# Mutating a minibinder against a Rotaria fibronectin type-III domain protein

The target was a fibronectin type-III domain-containing protein from Rotaria sp. Silwood1.

Target sequence: MLMNFKIIGNVVFQSDYFSHRTFRLPPQTPPQYVSIRQPEREKDKRVRLFGNVYVYKLEVEWRGISTSSDEEPLEGYMVKVWEQYQSIRNATIYYVDGSQYTVMIDNLHKNRNYKLRVQAWSLGGEGKYSSPAKEFRFGEL

Starting minibinder: MKYKKFTDAFLQKIRRELGLSDEEFRRFKRLEEKVKNGEASPAERERFEAQILLSPLKAREARLAARRQ

Predicted complex (target, then binder):
């Protein structure tokens, strides 16, 4: 069953449509070696004249996973980013194709603490989160 | 959930799996922009999310149908 596809919002509806089907397990291998870095030449040309707002982009990278025959084929990854004292349920989610192992994250506030996790997902559901959550403070990488 | 963001490669995967025409894909990307910016109505968000889920389901069904032969 795909009751754990809450990230799409219509999983419950689709699960009812496929009620006579059995899906294999979600990805059981968490993504590993999650890292965050500032790109070598991180200059954002969208500098606002008033207030001189600098928009920083950070590169998140991880090692891709393989799935076993007991798991549904990989569909992609999710990178979830949230402020340290908020729930991961309030995260900004970056949906990444299964052939990608990097993503640029943006719209971060300077001098705020963030947490980040990566997971794979498939029709079997959401996979295991990378652990422990990566903690970082924007502007002090 | 707050905001959802999609890579171009992810959107291209959806385009291929759903067989979207150029016009259909432009509408899909415009809808994705609305969802990303928090400007989508509840109905628009529901349509977008259904397409994201439908794509891998459709691909799975095609693989299963091919194996019946």
């Amino acid at each position: 069953m795909l009751m754990n596809f809450k990230i799409i919002g219509n999983v419950v509806f689709q699960s009812d449509y496929f009620s006579h089907r059995t899906f294999r397990l979600p990805p059981q291998t968490p993504p590993q070696y999650v890292s965050i870095r500032q790109p070598e030449r991180e200059k954002d040309k969208r500098v606002r004249l008033f207030g001189n707002v600098y928009v920083y982009k950070l590169e998140v990278e991880w090692r891709g996973i393989s799935t076993s025959s007991d798991e549904e084929p990989l569909e992609g990854y999710m990178v979830k980013v949230w402020e340290q004292y908020q729930s991961i349920r309030n995260a900004t989610i970056y949906y990444v194709d299964g052939s990608q192992y990097t993503v640029m994250i943006d719209n971060l506030h300077k001098n705020r603490n963030y947490k980040l996790r990566v997971q794979a997902w498939s029709l079997g559901g959401e996979g295991k989160y990378s652990s422990p959550a990566k903690e970082f403070r924007f502007g002090e990488l | 959930m707050k905001y959802k963001k999609f890579t171009d490669a992810f959107l291209q995967k959806i385009r291929r799996e759903l067989g979207l025409s150029d016009e259909e894909f432009r509408r899909f990307k415009r809808l994705e922009e609305k969802v990303k910016n928090g400007e989508a109505s509840p109905a628009e968000r529901e349509r977008f999310e259904a397409q994201i889920l439908l794509s891998p389901l459709k691909a799975r069904e095609a693989r299963l149908a091919a194996r019946r032969q």

All structures and binding effects here were computed, and experiments might show something different.

## Ala9→Glu

With Ala9→Glu engineered into the binder, the target was predicted to find it a looser partner. In the binder's first helix, Ala9 had rested against target Gln100. The mutant could not be placed reliably, but its new negative charge may have been repelled by nearby target Asp97.

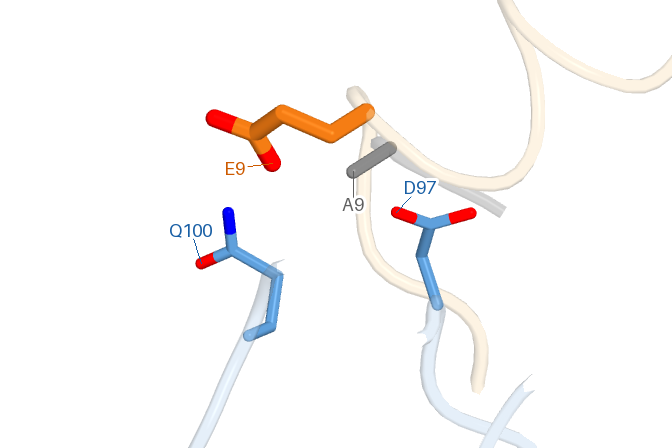
Ala9→Glu near target Asp97 and Gln100, with the old side chain gray, the new one orange and target residues blue. Throughout, dashed lines are the polar contacts of just the one model drawn; some don't hold up in repeat predictions, and the text doesn't count them.

## Pro56→Ser

When Pro56→Ser was made, predicted recognition of the target deteriorated. Pro56, in the binder's third helix, had nestled against target Glu75 and Leu123. Serine gave no dependable binding mode, perhaps because it lacks proline's compact, nonpolar ring.

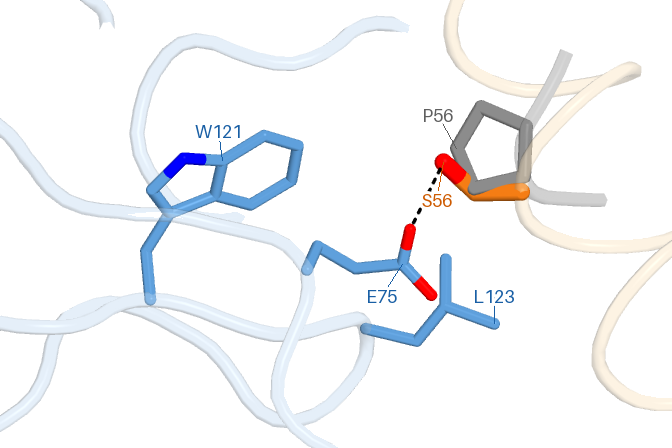
Pro56→Ser beside target Glu75, Trp121 and Leu123.

## Lys5→Leu + Leu57→Arg

Variant Lys5→Leu + Leu57→Arg behaved as a compromised binder in the model. Lys5, on the binder's strand, had formed a salt bridge with target Asp106, while Leu57 in the third helix touched target Phe18, Phe23 and Leu123. Putting a charge in that greasy patch was plausibly costly, though the complex was too uncertain to read and neither mutation was tested alone.

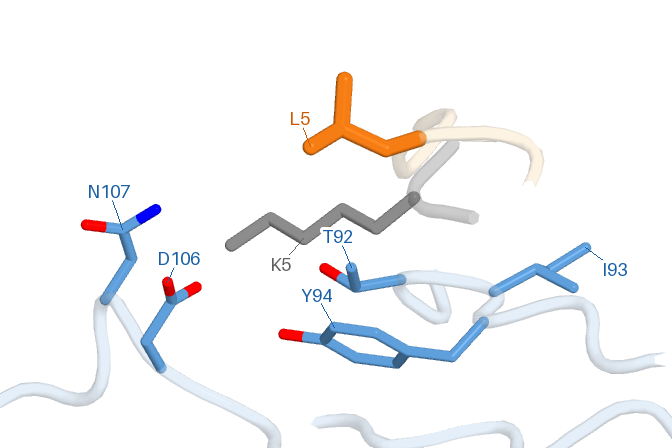
Lys5→Leu near target Thr92, Tyr94 and Asp106.

## Glu49→His

Given Glu49→His, the target was expected to hold the binder less tightly. Glu49, in the binder's third helix, had only grazed target Asn10, and histidine yielded no trustworthy placement. So marginal a contact did not explain the loss.

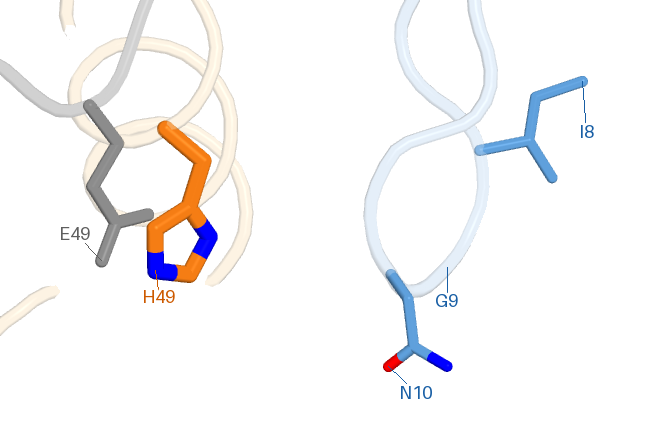
Glu49→His near target Ile8, Gly9 and Asn10.

## Phe6→Leu + Phe10→Leu

Computed recognition declined after Phe6→Leu + Phe10→Leu. Binder Phe6 on the strand and Phe10 in the first helix had both leaned on target Tyr95, with Phe10 also reaching target Val96, Asp97 and Trp121. No clear binding mode remained. Leucine is hydrophobic too, but may have covered this aromatic surface less well than a flat ring.

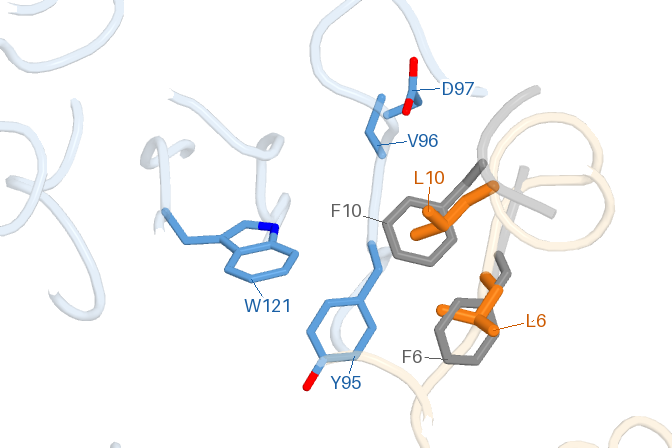
Phe6→Leu and Phe10→Leu around target Tyr95, Val96, Asp97 and Trp121.

## Glu46→Leu + Pro56→Ile

Variant Glu46→Leu + Pro56→Ile was modelled as a weaker binder, with an unresolved placement. Glu46, in the binder's third helix, had made no lasting target contact. Suspicion therefore fell on position 56, where branched isoleucine might have fitted poorly against target Glu75 and Leu123.

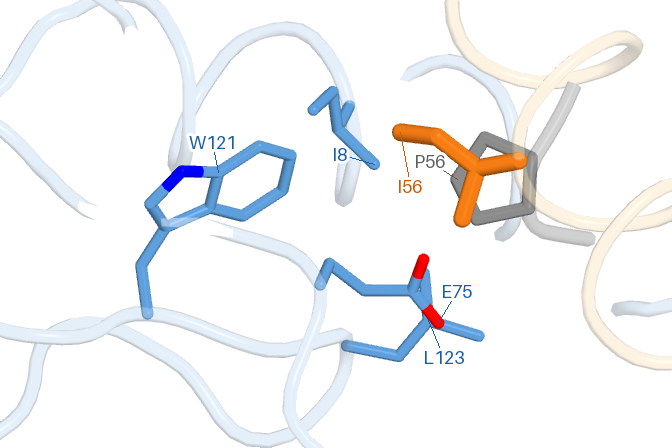
Pro56→Ile near target Glu75, Trp121 and Leu123.

## Phe6→Tyr

With Phe6→Tyr built in, the target was predicted to find the binder a far tighter partner. Tyrosine lay against target Tyr95 just as phenylalanine had. Its hydroxyl may have suited a partly exposed site, but no new hydrogen bond appeared there to explain so large a gain. This became the working design.

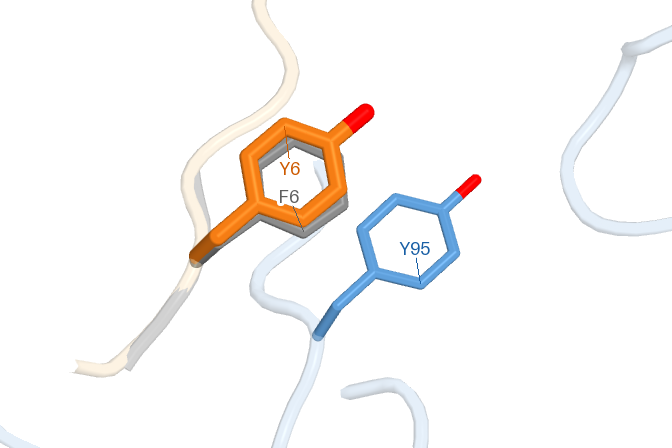
Phe6→Tyr beside target Tyr95.

## Glu61→Asp

After Glu61→Asp, predicted recognition continued essentially unaltered. In the binder's third helix, the shorter acid kept the salt bridge to target Arg21 but lost a hydrogen bond to target Tyr17. New contacts from binder Ala50, Leu54 and Leu57 to target Phe13, Tyr17 and Phe18, respectively, may have compensated. The working design kept Glu61.

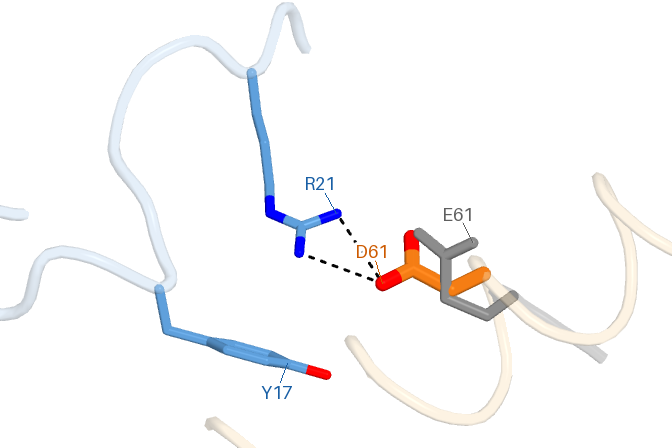
Glu61→Asp with target Tyr17 and Arg21.

## Phe10→His + Leu57→Arg

Variant Phe10→His + Leu57→Arg behaved as a severely compromised binder in the model, lacking any reliable placement. Binder Phe10 had covered target Tyr95 and Trp121, and binder Leu57 had met target Tyr17, Phe23 and Leu123. Making both hydrophobic contacts more polar could have undermined both patches.

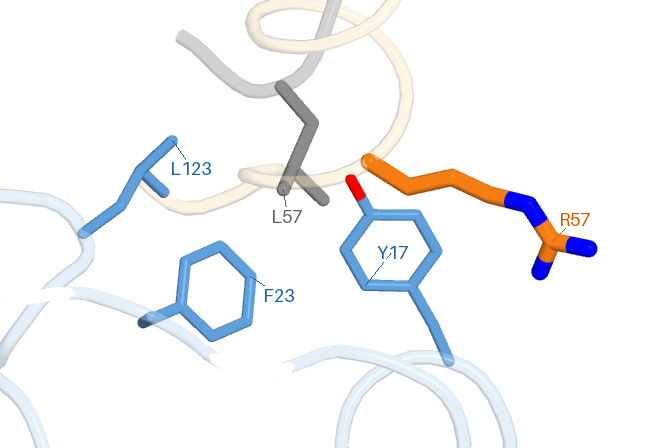
Leu57→Arg near target Tyr17, Phe23 and Leu123, with the variant laid onto the earlier design's pose.

## Lys5→Arg + Glu49→Tyr

With Lys5→Arg + Glu49→Tyr, the target was expected to find the binder a much looser partner. Arginine preserved the charge that had paired with target Asp106, while tyrosine added bulk where binder Glu49 touched target Val11. Crowding was possible, but without a credible complex the cause stayed open.

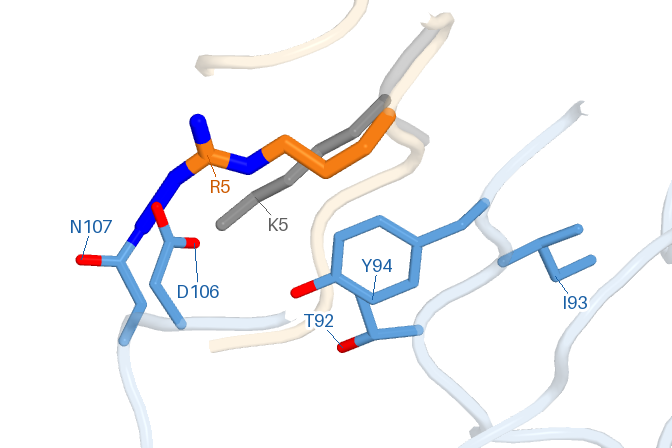
Lys5→Arg near target Thr92, Tyr94 and Asp106.

## Pro56→Ala + Leu57→Ile

Predicted recognition worsened once Pro56→Ala + Leu57→Ile was made. Binder Ala56 still touched target Glu75 and Leu123, but Ile57 kept only target Tyr17, losing Phe23 and Leu123. Binder Arg60 and Glu61 also made contacts with that tyrosine. The third helix had apparently exchanged a good hydrophobic fit for a poorer one.

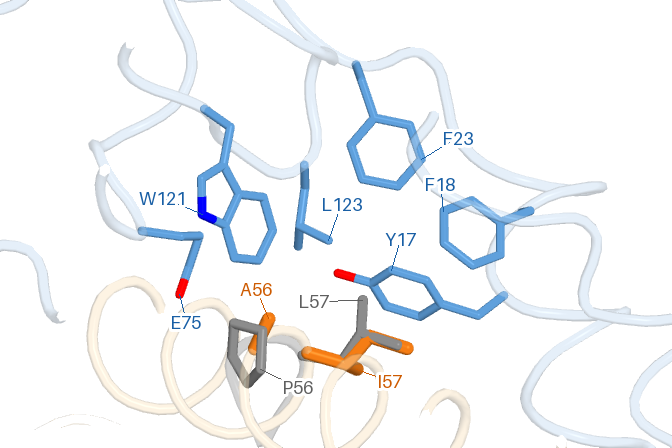
Pro56→Ala and Leu57→Ile among target Tyr17, Phe23, Glu75 and Leu123.

## Phe10→Leu + Glu49→Met

Variant Phe10→Leu + Glu49→Met was computed to be a much poorer binder and could not be positioned with confidence. It again removed the binder's ring from target Tyr95 and Trp121, while changing the residue beside target Val11. Either could have mattered, since earlier designs altered at each position had also declined.

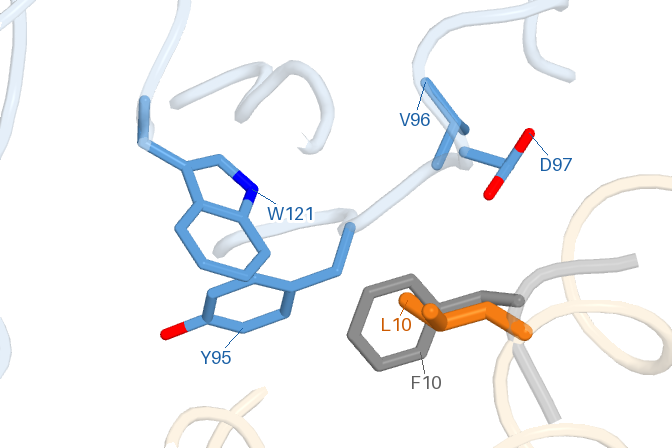
Phe10→Leu near target Tyr95, Val96, Asp97 and Trp121.

## Lys5→Ile + Ala9→Lys

With Lys5→Ile + Ala9→Lys introduced, the target was predicted to find the binder a tighter partner. Binder Ile5 gave up the salt bridge to target Asp106, yet kept its contacts with target Thr92 and Tyr94 and its backbone hydrogen bonds to target Ile93 and Tyr95. Binder Lys9 still touched target Gln100.

Isoleucine favors strands, and lysine may have complemented target Asp97, consistent with glutamate's earlier decline there. Neither could be credited alone, and both entered the working design.

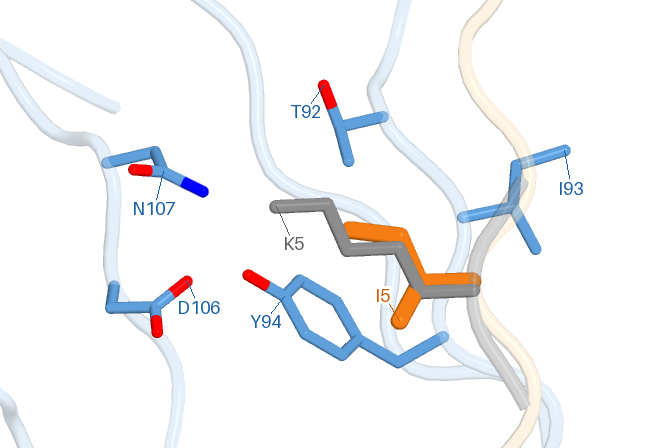
Lys5→Ile near target Thr92, Ile93, Tyr94 and Asp106.

## Glu23→Gly

Following Glu23→Gly, modelled recognition deteriorated. Neither residue made persistent target contact from the binder's second helix, although binder Lys2 lost its contact with target Arg89. Glycine tends to destabilize helices, so the cost may have come through the binder's own fold.

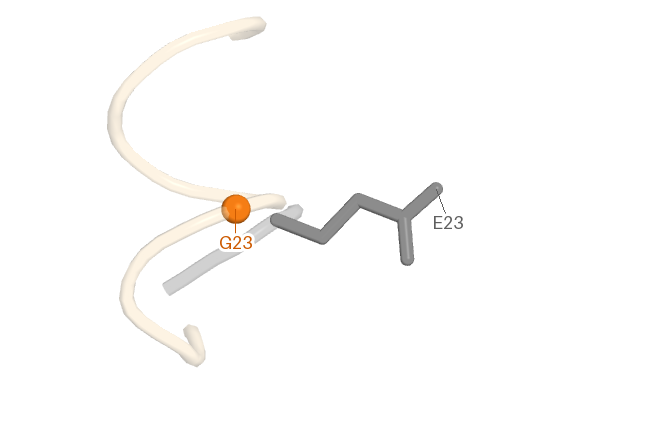
Glu23→Gly, with no target residue close enough to be drawn.

## Tyr6→Ser + Leu53→His

Variant Tyr6→Ser + Leu53→His behaved as a greatly weakened binder in the prediction, with no settled binding mode. Serine removed the binder's ring from target Tyr95. Histidine brought polarity to the third helix, where Leu53 had touched target Phe5, Ile7 and Ile8. Both plausibly sacrificed nonpolar contact.

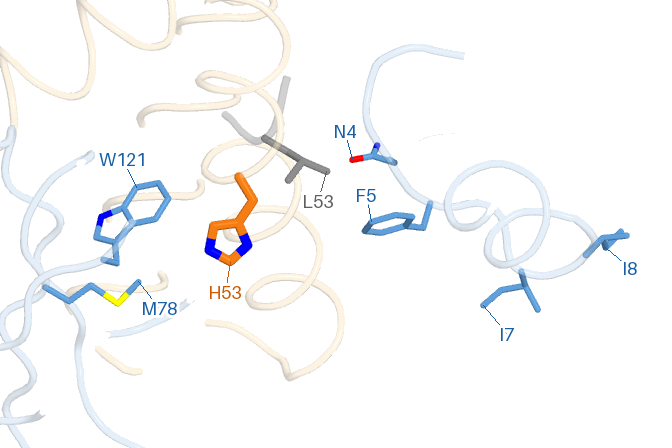
Leu53→His near target Phe5, Ile7 and Ile8.

## Phe10→Tyr + Lys13→Tyr

Given Phe10→Tyr + Lys13→Tyr, the target was expected to hold the binder far more loosely. Binder Tyr10 kept target Tyr95 and Val96 but traded Trp121 for Asp97. Also in the first helix, Tyr13 replaced lysine's salt bridge to target Glu75 with a hydrogen bond and touched target Asp97. Losing the charge pair, or crowding two neighboring rings, could have explained the drop.

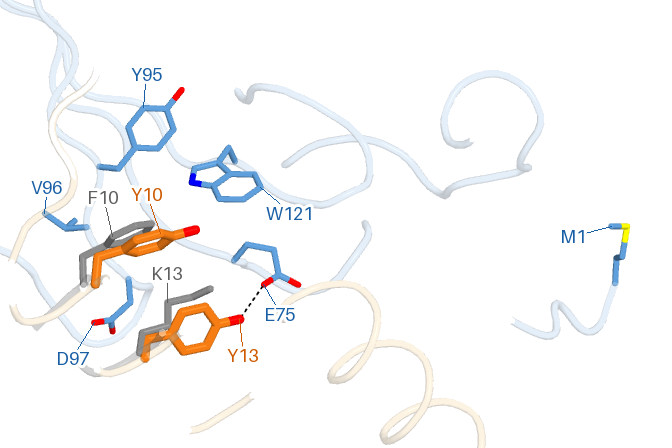
Phe10→Tyr and Lys13→Tyr among target Glu75, Tyr95, Asp97 and Trp121.

## Lys4→Leu + Leu53→Tyr

Computed recognition fell sharply with Lys4→Leu + Leu53→Tyr. On the binder's strand, Leu4 kept target Tyr95 and added Asn10 and Ile93. Binder Tyr53 exchanged target Phe5, Ile7 and Ile8 for Val11, Phe13 and Tyr17. The new contacts evidently did not ensure a better fit, though the responsible mutation remained unclear.

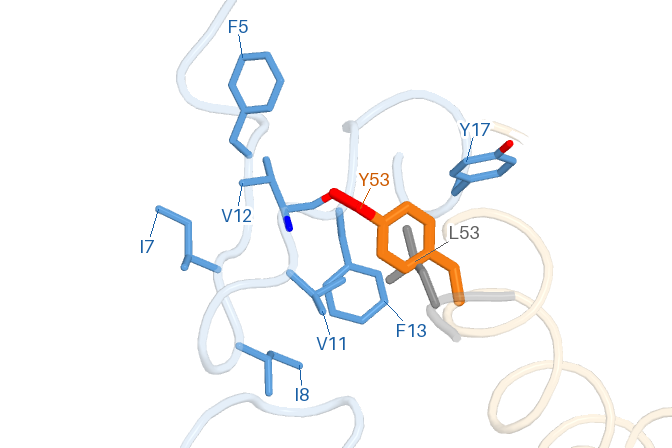
Leu53→Tyr near target Phe5, Ile7, Ile8, Val11, Phe13 and Tyr17.

## Tyr3→Ile + Phe10→Tyr

Variant Tyr3→Ile + Phe10→Tyr behaved as an improved binder in the model and became the working design. On the binder's strand, Ile3 preserved the contact with target Thr92 and the backbone hydrogen bond to target Ile93. Binder Tyr10 retained target Tyr95, Val96 and Trp121.

These unchanged contacts did not explain the gain, although isoleucine's strand preference may have helped. Tyr10 was tolerated with Lys13 intact, implicating Lys13→Tyr in the earlier pair's decline.

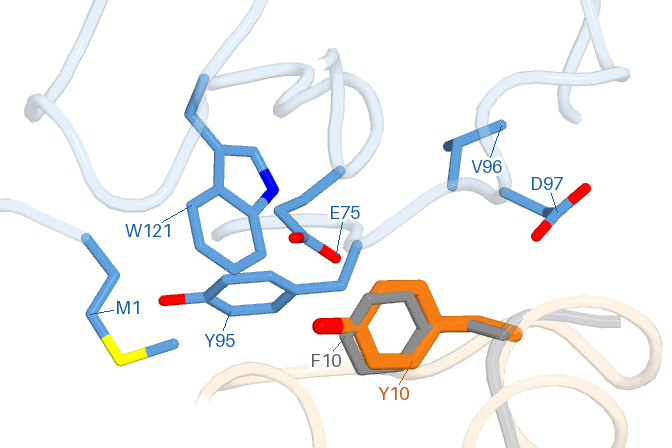
Phe10→Tyr near target Tyr95, Val96 and Trp121.

## What this target wants from a binder

The best design combined Tyr3→Ile, Lys5→Ile, Phe6→Tyr, Ala9→Lys and Phe10→Tyr. It had a confidently modelled interface and was predicted to bind far better than the starting design.

Final sequence: MKIKIYTDKYLQKIRRELGLSDEEFRRFKRLEEKVKNGEASPAERERFEAQILLSPLKAREARLAARRQ

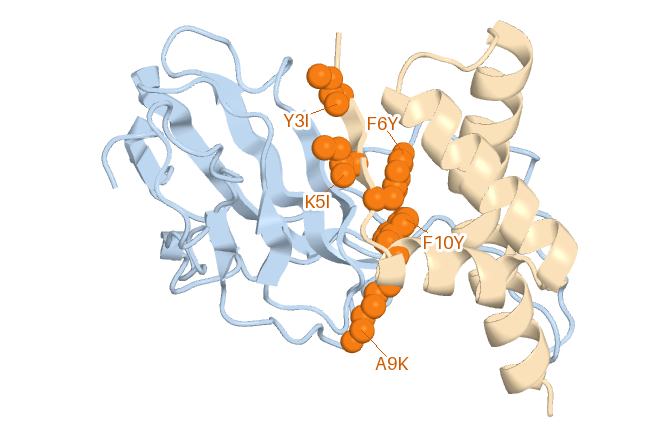
The final complex, with the target pale blue, the binder pale orange and side chains differing from the start as orange spheres.

The predictions favored a binder strand paired with target Ile93 and Tyr95 through the backbones of residues 3, 5 and 7, with isoleucine suiting positions 3 and 5. They favored aromatic rings at binder positions 6 and 10 against target Tyr95, the latter also reaching target Trp121. Tyr6 was the only mutation that improved predicted binding on its own.

In the binder's first helix, they favored lysines at positions 9 and 13, facing target Asp97 and Glu75. In the third, they favored keeping Leu53, compact Pro56 and Leu57, the last two against target Leu123. Binder Arg60, never mutated, paired with target Glu72, while either acid served at binder position 61.

The predictions argued against an acid at binder position 9, glycine at 23, replacing Glu49, smaller side chains at 6 or 10, and a charge at 57. Much of this evidence came from paired mutations, so it supported the combinations more firmly than any single residue.